# Substitutions in a nanobody modelled against a Campylobacter DUF4304 protein

## The covered surface

The nanobody covered a surface where a short strand met several helices, presenting aromatic and aliphatic side chains among charged ones. This surface belonged to a DUF4304 domain-containing protein from an uncultured Campylobacter species. All structures and binding changes described here were computational predictions, and none was observed experimentally.

Target sequence: MKAKFDELIAQVKPLFKDNGFTKNGLNFYKNTPKFIYVVNLQKSSGNTAFETRFYVNCGIYGAFIDTATGKETVSKPKEYECHFRDRISSIIDSKAAYYEINENTDTAVPCKNLSSDLKAAFRFFDEIKTER

Starting nanobody: DVQLQASGGGSVQAGGSLRLSCVASQNINTYWAGGWYRQVPGSQRERVALIFLEFINYAGSVEGRFTISRDNAKNSIYLQMNNLKPEDSAVYYCRAQLGLGYWGQGTQVTVSS

Co-folded model of the target and the binder:
Amino acid sequence: MKAKFDELIAQVKPLFKDNGFTKNGLNFYKNTPKFIYVVNLQKSSGNTAFETRFYVNCGIYGAFIDTATGKETVSKPKEYECHFRDRISSIIDSKAAYYEINENTDTAVPCKNLSSDLKAAFRFFDEIKTER
Amino acid sequence: DVQLQASGGGSVQAGGSLRLSCVASQNINTYWAGGWYRQVPGSQRERVALIFLEFINYAGSVEGRFTISRDNAKNSIYLQMNNLKPEDSAVYYCRAQLGLGYWGQGTQVTVSS
């Protein structure tokens, strides 16, 4: 089962790299001058040996916010250390609350679905701006 | 426990306006990240509007019609909804990003044609 999940991750990793993200475990980071954008793949605690369910979490971290509030900054923030965070399904027009694979999964299918959702999330990150 | 109280929902005719309010039960700092989400039965909760520092983001379907705002002195965020359409009918939820994230109770918005 771990092999199928690792195969899926390997298939989506080039999309992250092409969009400026670097991987550390199940966390993907894109550094810009003002923000670190975080995408985290979170395995469900209820997974079985033959089925993996996982969630995608999105975060935005601003080191200047921690500095302004007297906190130490982090270079690789965990999803819960971000100053904005939500599930990917809550920030894009996606119907999927989670992603799921098993031993019979052709990983190309969830890879296509996850890649589509990730591209939408990257557009969301690019659209964070002052309204006027 | 942080609690969020959402209010201002109701029934209106298409083209009408509503203003939603969301009040937190304790003080929040100026770095409060918050937002409005909506859910139609049988669908996932979807983003409507987010506010994060001076940055604001709207779903494309509401941009130009809805305005999010914040009053840190009142621990509140607001959603002004103008030119409402039947497809805006949903339960609206507010959320505060105070560590693990907190959700308000939903408020129903119903827009009749």
């Amino acid at each position: 089962m771990k092999a199928k999940f690792d195969e899926l991750i390997a298939q989506v990793k080039p999309l992250f790299k092409d969009n400026g993200f670097t991987k550390n475990g199940l966390n993907f980071y894109k550094n810009t001058p003002k923000f670190i954008y975080v995408v985290n793949l979170q395995k469900s605690s209820g997974n079985t040996a033959f089925e993996t369910r996982f969630y995608v979490n999105c975060g935005i971290y601003g080191a200047f916010i921690d500095t302004a509030t007297g906190k130490e900054t982090v270079s690789k923030p965990k999803e819960y250390e971000c100053h904005f965070r939500d599930r990917i399904s809550s920030i894009i027009d996606s119907k999927a609350a989670y992603y799921e694979i098993n031993e019979n999964t052709d990983t190309a299918v969830p890879c296509k679905n996850l890649s589509s959702d990730l591209k939408a999330a990257f557009r969301f990150f690019d659209e964070i701006k002052t309204e006027r | 426990d942080v609690q969020l109280q959402a209010s201002g929902g109701g029934s209106v005719q298409a083209g009408g306006s509503l203003r939603l309010s969301c009040v937190a039960s304790q003080n929040i700092n100026t770095y409060w990240a918050g937002g409005w989400y909506r859910q139609v039965p049988g669908s996932q909760r979807e983003r409507v509007a987010l506010i994060f520092l001076e940055f604001i983001n709207y779903a494309g379907s509401v941009e130009g019609r809805f305005t999010i705002s914040r009053d840190n002195a009142k621990n509140s965020i607001y959603l002004q909804m103008n030119n409402l359409k039947p497809e805006d009918s949903a339960v609206y939820y507010c959320r505060a990003q105070l560590g693990l994230g907190y959700w308000g109770q939903g408020t129903q918005v119903t827009v009749s044609s």

Numbering is sequential along each chain and follows no antibody scheme. In the starting model, the target's Phe84 lay against binder residues Ala33, Leu50, Phe52 and Gln97, drawn from all three complementarity-determining regions (CDRs). The target's Asp86 formed a hydrogen bond with binder Tyr37 and a salt bridge with binder Arg95. Each variant was built on, and compared with, the best design so far, termed the incumbent. All substitutions were in the binder.

## CDR2 and the target's helices

The Glu54Ser/Phe55Tyr/Leu100Ser variant was predicted to bind the target about as well as the starting design. Ser54 gave up a salt bridge with the target's Lys34. Tyr55 left target Lys34 and Phe35, stayed on Ile128, and lay against Phe124 and Glu127, hydrogen-bonding to the latter. Ser100, like the leucine, only grazed target Arg85. Gains and losses may have cancelled, and the starting design was retained.

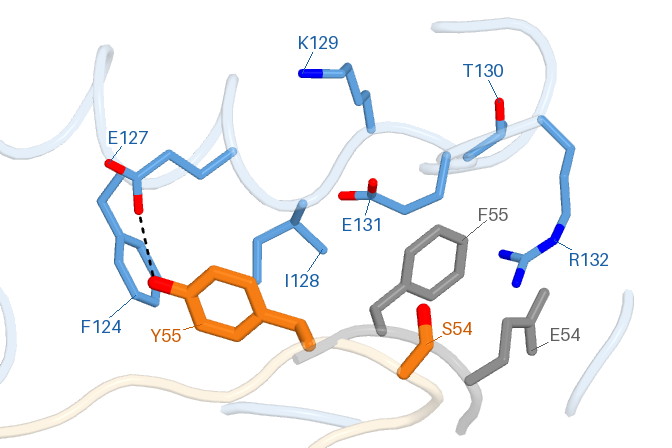
Phe55Tyr and Glu54Ser near target Phe124, Glu127, Ile128 and Glu131, with old side chains in gray, new ones in orange and target residues in blue. Dashes in these pictures mark polar contacts in a single prediction; only those that persist from model to model count as bonds in the text.

After Leu50Glu, Leu53Phe and Asn57Pro, predicted binding deteriorated sharply. These CDR2 positions had all rested on hydrophobic target residues: Leu50 on Phe84 and Phe124, Leu53 on Phe64 and Ile65, and Asn57 on Ile128. The variant could not be placed reliably on the target, so its contacts were unknown. A carboxylate against aromatic rings and a proline constraining the backbone were both plausible liabilities. It was discarded.

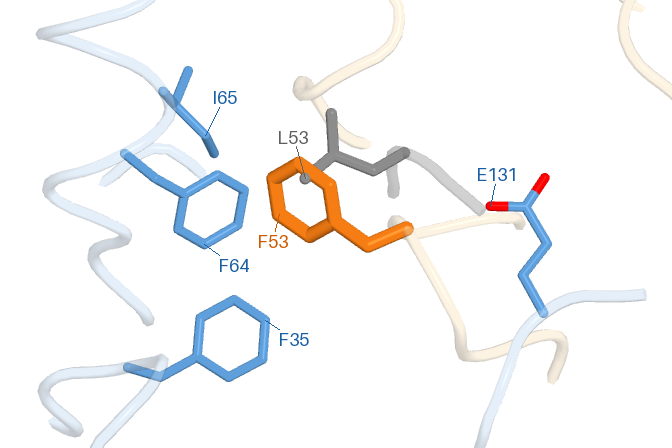
Leu53Phe with target Phe35, Phe64, Ile65 and Glu131.

## CDR1 and the charged rim

Upon Trp32Pro, the complex was expected to form more readily. The CDR1 tryptophan had made no persistent contact, whereas the proline lay against the target's Ile65. Binder Tyr31 withdrew from Ile65 and Ala68, and in CDR3, Gly99 gained a backbone-to-backbone hydrogen bond with target His83. The compact, rigid ring may have reshaped CDR1 and let the nanobody sit better against the strand. This variant became the incumbent.

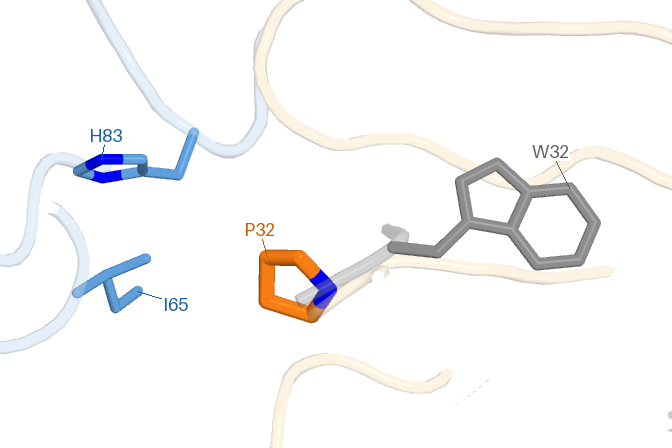
Trp32Pro beside target Ile65 and His83.

The Glu54Asp/Asn57Lys/Gly101Asp variant was predicted to bind far more avidly than the incumbent. Lys57 kept the contact that Asn57 now had with target Phe124 and turned a hydrogen bond with Glu127 into a salt bridge. Asp101 formed a salt bridge with target Arg85, where glycine had made no lasting contact. Asp54 left target Lys34 for Thr130 and Glu131, hydrogen-bonding to the Glu131 backbone despite the nearby like charge. Complementary charges on separate parts of the site offered a reasonable explanation, although no substitution was tested alone. All three were carried forward.

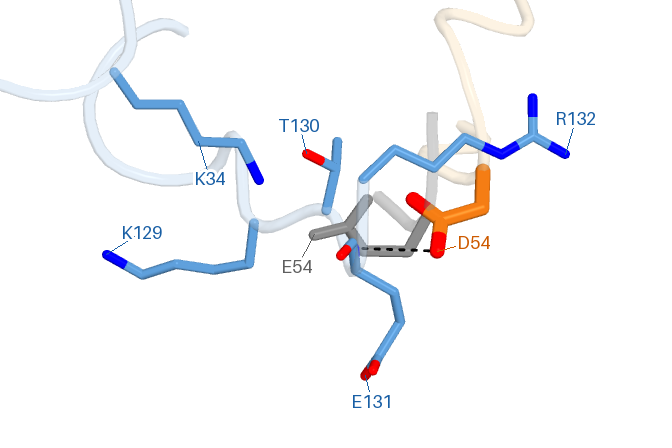
Glu54Asp among target Lys34, Thr130, Glu131 and Arg132.

## Around the central strand

With Leu50Val, Gln97Asn and Gly99Ala, modelled binding fell steeply. Val50 still touched the target's Phe84 but no longer reached Phe124. Asn97 kept the glutamine's hydrogen bond to the Arg85 backbone and added others to the backbones of target Cys82 and His83, while Ala99 only brushed Arg85. Binder residues 53 and 54 both lost contact with target Thr130. The extra hydrogen bonds evidently did not compensate, perhaps because shorter side chains at the centre altered the overall fit. The incumbent stood.

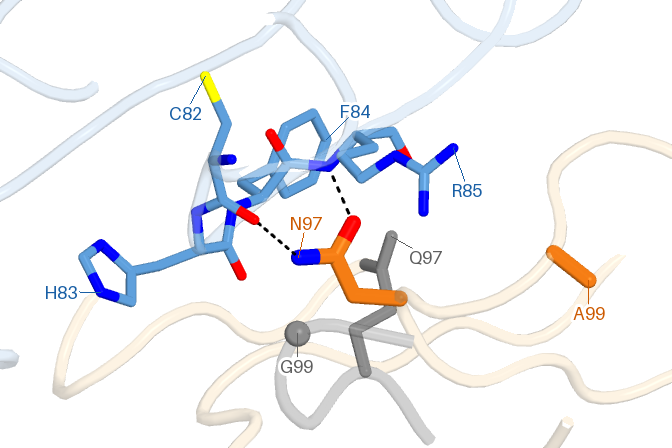
Gln97Asn and Gly99Ala along target Cys82, His83, Phe84 and Arg85.

Upon Ile28Val, Thr30Ser and Leu98Asp, the complex was predicted to form about as readily as before. None of the original side chains had held the target consistently. Val28 and Ser30 remained uninvolved, and Asp98 came only marginally within reach of target Lys71 and His83. Such peripheral positions apparently had little influence, and the variant was not adopted.

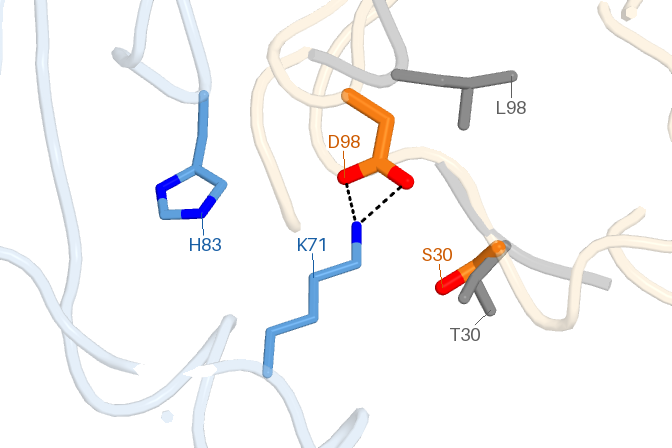
Leu98Asp and Thr30Ser, shown with target Lys71 and His83.

The Leu50Asp/Arg95Gln/Gln97Glu variant was expected to bind much less avidly than the incumbent, and it yielded no dependable model of the complex. Leu50 had covered target Phe84 and Phe124, Arg95 had paired with Asp86, and both Arg95 and Gln97 had hydrogen-bonded to the Arg85 backbone. Removing a positive charge and adding two negative ones near Asp86 probably made this region repulsive, although the individual effects could not be separated. The variant was set aside.

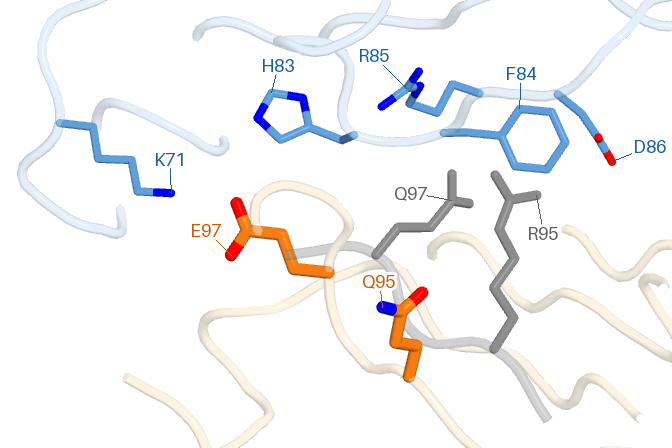
Gln97Glu and Arg95Gln near target His83, Phe84, Arg85 and Asp86.

Predicted binding deteriorated after Ala33Phe, Leu53Phe and Asp101Phe. Phe33 touched target Phe84, as alanine had. Phe53 kept the leucine's contacts with target Phe35, Phe64 and Ile65 but lost Thr130 and Arg132. Phe101 spread along the strand from Cys82 to Arg85, at the cost of the salt bridge. Binder Pro32, Leu50 and Phe52 also gave up contacts, suggesting that the added bulk disturbed the existing fit. None of these changes was kept.

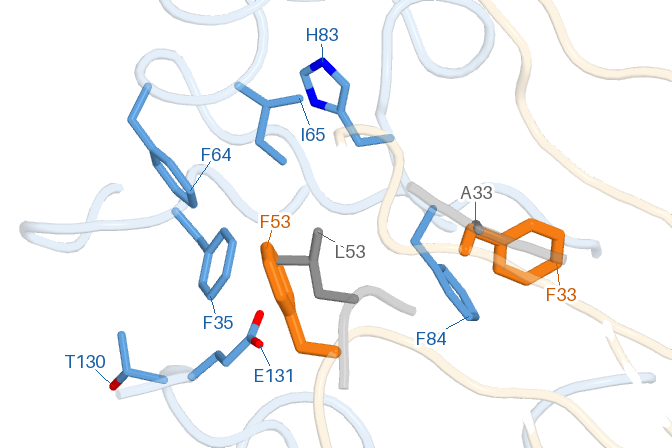
Leu53Phe and Ala33Phe with target Phe35, Phe64, Ile65 and Phe84.

Upon Leu50Glu alone, the complex was computed to form far less readily. The glutamate still lay on the target's Phe84, but it lost Phe124 and brought its charge close to Asp86. Partly burying a carboxylate beside another acid was the likely penalty. This substitution could by itself have accounted for the earlier decline with Glu50, and the aspartate variant fitted the same reading. Leu50 was retained.

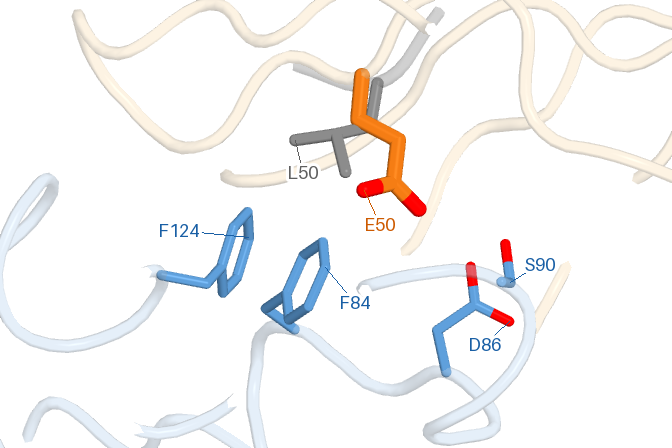
Leu50Glu among target Phe84, Asp86, Ser90 and Phe124.

The Gly34Leu/Leu98Asp/Leu100Asp variant was predicted to bind more avidly than the incumbent. Direct contacts did not explain this: Leu34 and Asp100 made no stable ones, and Asp98 again only skirted target Lys71 and His83. Elsewhere, binder Phe55 regained target Phe35 and the Arg47 backbone hydrogen-bonded to target Ser90, while Leu50 lost Phe124 and Phe52 lost Ile65. Leu34 might have altered packing within the nanobody, or the acidic CDR3 might have suited the nearby Lys71 and Arg85, although Leu98Asp had earlier been part of a neutral variant. This design became the incumbent.

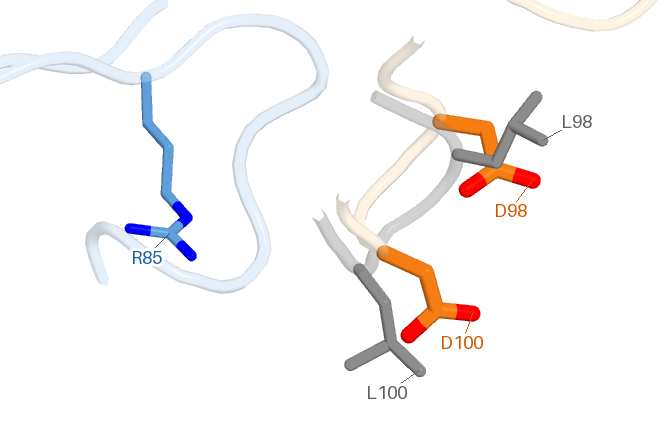
Leu98Asp and Leu100Asp, shown with target Arg85.

## The hydrophobic patch and its edges

Modelled binding weakened after Phe52Val, Leu53Phe and Asp101Glu. Phe52 had spanned the target's Phe35, Ile60, His83 and Phe84; valine kept only Phe84 of these and touched Ile128. Phe53 added a contact with Ile60, perhaps entering the vacated space. Glu101 did not maintain the salt bridge with Arg85, despite carrying the same charge as aspartate. Either the lost ring or the lost ion pair could have been responsible, and the variant was dropped.

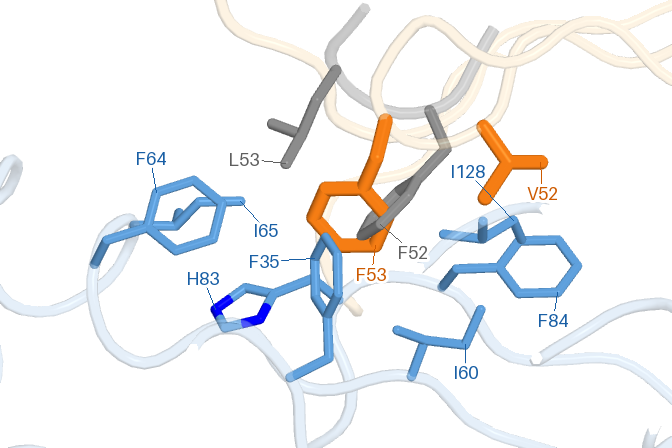
Leu53Phe and Phe52Val against target Phe35, Ile60, Phe64, Ile65 and Phe84.

Upon Phe55His, the complex was expected to form about as readily as with the incumbent. Histidine lost the contacts with target Phe35 and Glu131 but stayed on Ile128 and hydrogen-bonded to its backbone. As with the earlier tyrosine, a polar ring seemed able to trade some packing for a hydrogen bond. The incumbent kept Phe55.

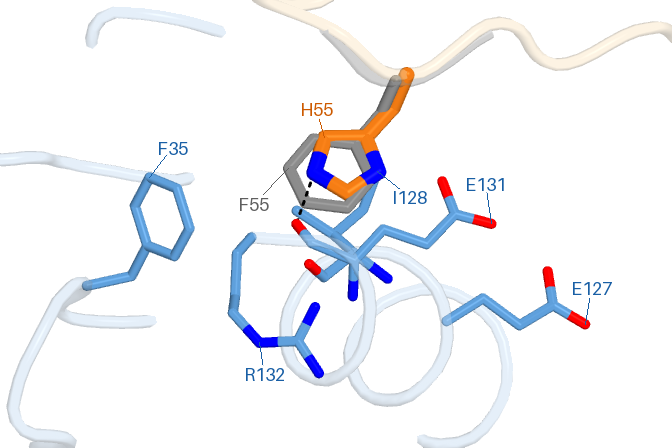
Phe55His near target Phe35, Ile128 and Glu131.

The Leu53Phe/Asp54Tyr/Ala59Gly variant was predicted to bind less avidly. In the incumbent, Asp54 had come to form a salt bridge with the target's terminal Arg132; tyrosine lay along Thr130, Glu131 and Arg132 without that pairing. Phe53 added target Thr130, while binder Phe55 slipped from Phe35 toward Glu127. Position 59 stayed at the margin of target Asp93. Broader packing apparently did not make up for what was lost, and the incumbent was unchanged.

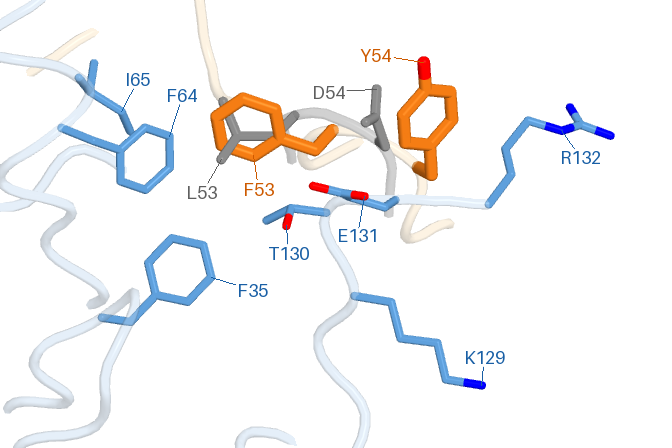
Leu53Phe and Asp54Tyr with target Phe35, Phe64, Ile65, Glu131 and Arg132.

After Leu53Met, Asp54Leu and Phe55Arg, predicted binding deteriorated markedly. Met53 held target Phe64 and Ile65 but lost Phe35. Arg55 also left Phe35, while remaining on Ile128 and Glu131 and hydrogen-bonding to the Glu131 backbone. Leu54 abandoned Arg132 and found no other partner. Uncovering Phe35 from both positions while removing the salt bridge probably loosened this end of CDR2. The variant was not pursued.

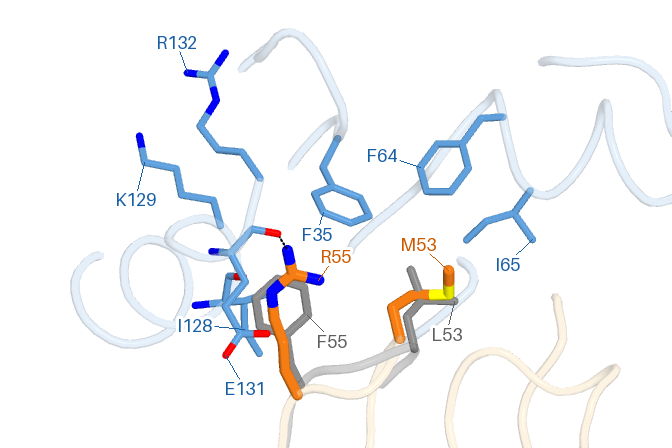
Phe55Arg and Leu53Met near target Phe35, Phe64, Ile65, Ile128 and Glu131.

Upon Pro32Val, the complex was predicted to form less readily. Valine touched the same target residues as proline, Ile65 and His83, although binder Phe55 lost target Phe35. Local contacts therefore did not account for the difference. Since proline had outperformed both tryptophan and valine, its constraint on the CDR1 backbone was a likely advantage, and it was kept.

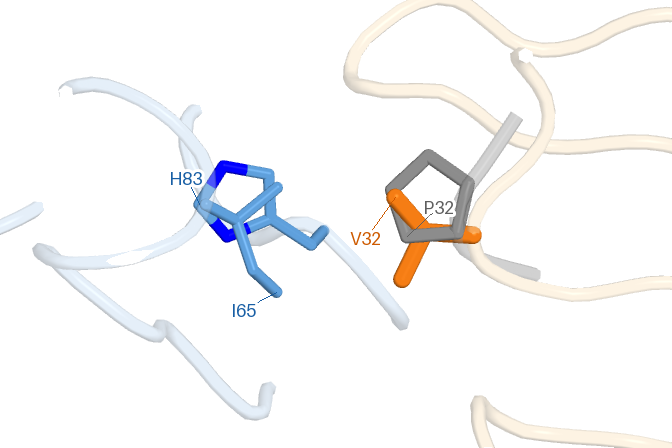
Pro32Val beside target Ile65 and His83.

## The interface as a whole

The best design carried Trp32Pro, Gly34Leu, Glu54Asp, Asn57Lys, Leu98Asp, Leu100Asp and Gly101Asp. It was predicted to bind far better than the starting nanobody, with a confidently modelled interface.

Final nanobody: DVQLQASGGGSVQAGGSLRLSCVASQNINTYPALGWYRQVPGSQRERVALIFLDFIKYAGSVEGRFTISRDNAKNSIYLQMNNLKPEDSAVYYCRAQDGDDYWGQGTQVTVSS

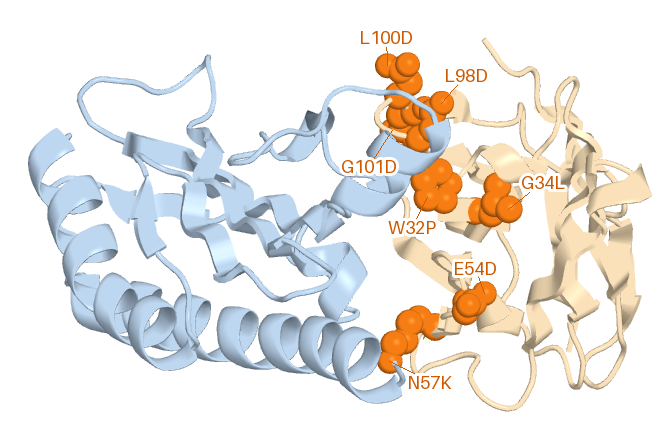
The whole final complex, with the target in pale blue, the binder in pale orange and side chains that differ from the start as orange spheres.

The predictions favored a hydrophobic centre, with binder Ala33, Leu50 and Phe52 on target Phe84, and Leu53 on target Phe35, Phe64 and Ile65. Single substitutions gave the clearest guidance: proline was preferred at position 32, leucine was strongly preferred to glutamate at 50, and position 55 accepted either phenylalanine or histidine against target Ile128.

Around this centre, the models favored complementary charges, with binder Lys57 opposite Glu127, Asp101 opposite Arg85, Arg95 opposite Asp86 and Asp54 near Arg132. Binder Tyr37 and Gln97 added hydrogen bonds to the strand. These preferences, like those for Leu34 and an acidic CDR3, rested on combined substitutions or on contacts alone.

The main feature to avoid, on these predictions, was an acid at position 50, beside the target's Phe84 and Asp86. Variants that shrank Leu50 or Phe52, or replaced Asp101, also fared worse, as did every variant containing Leu53Phe, although none of those changes was tested in isolation.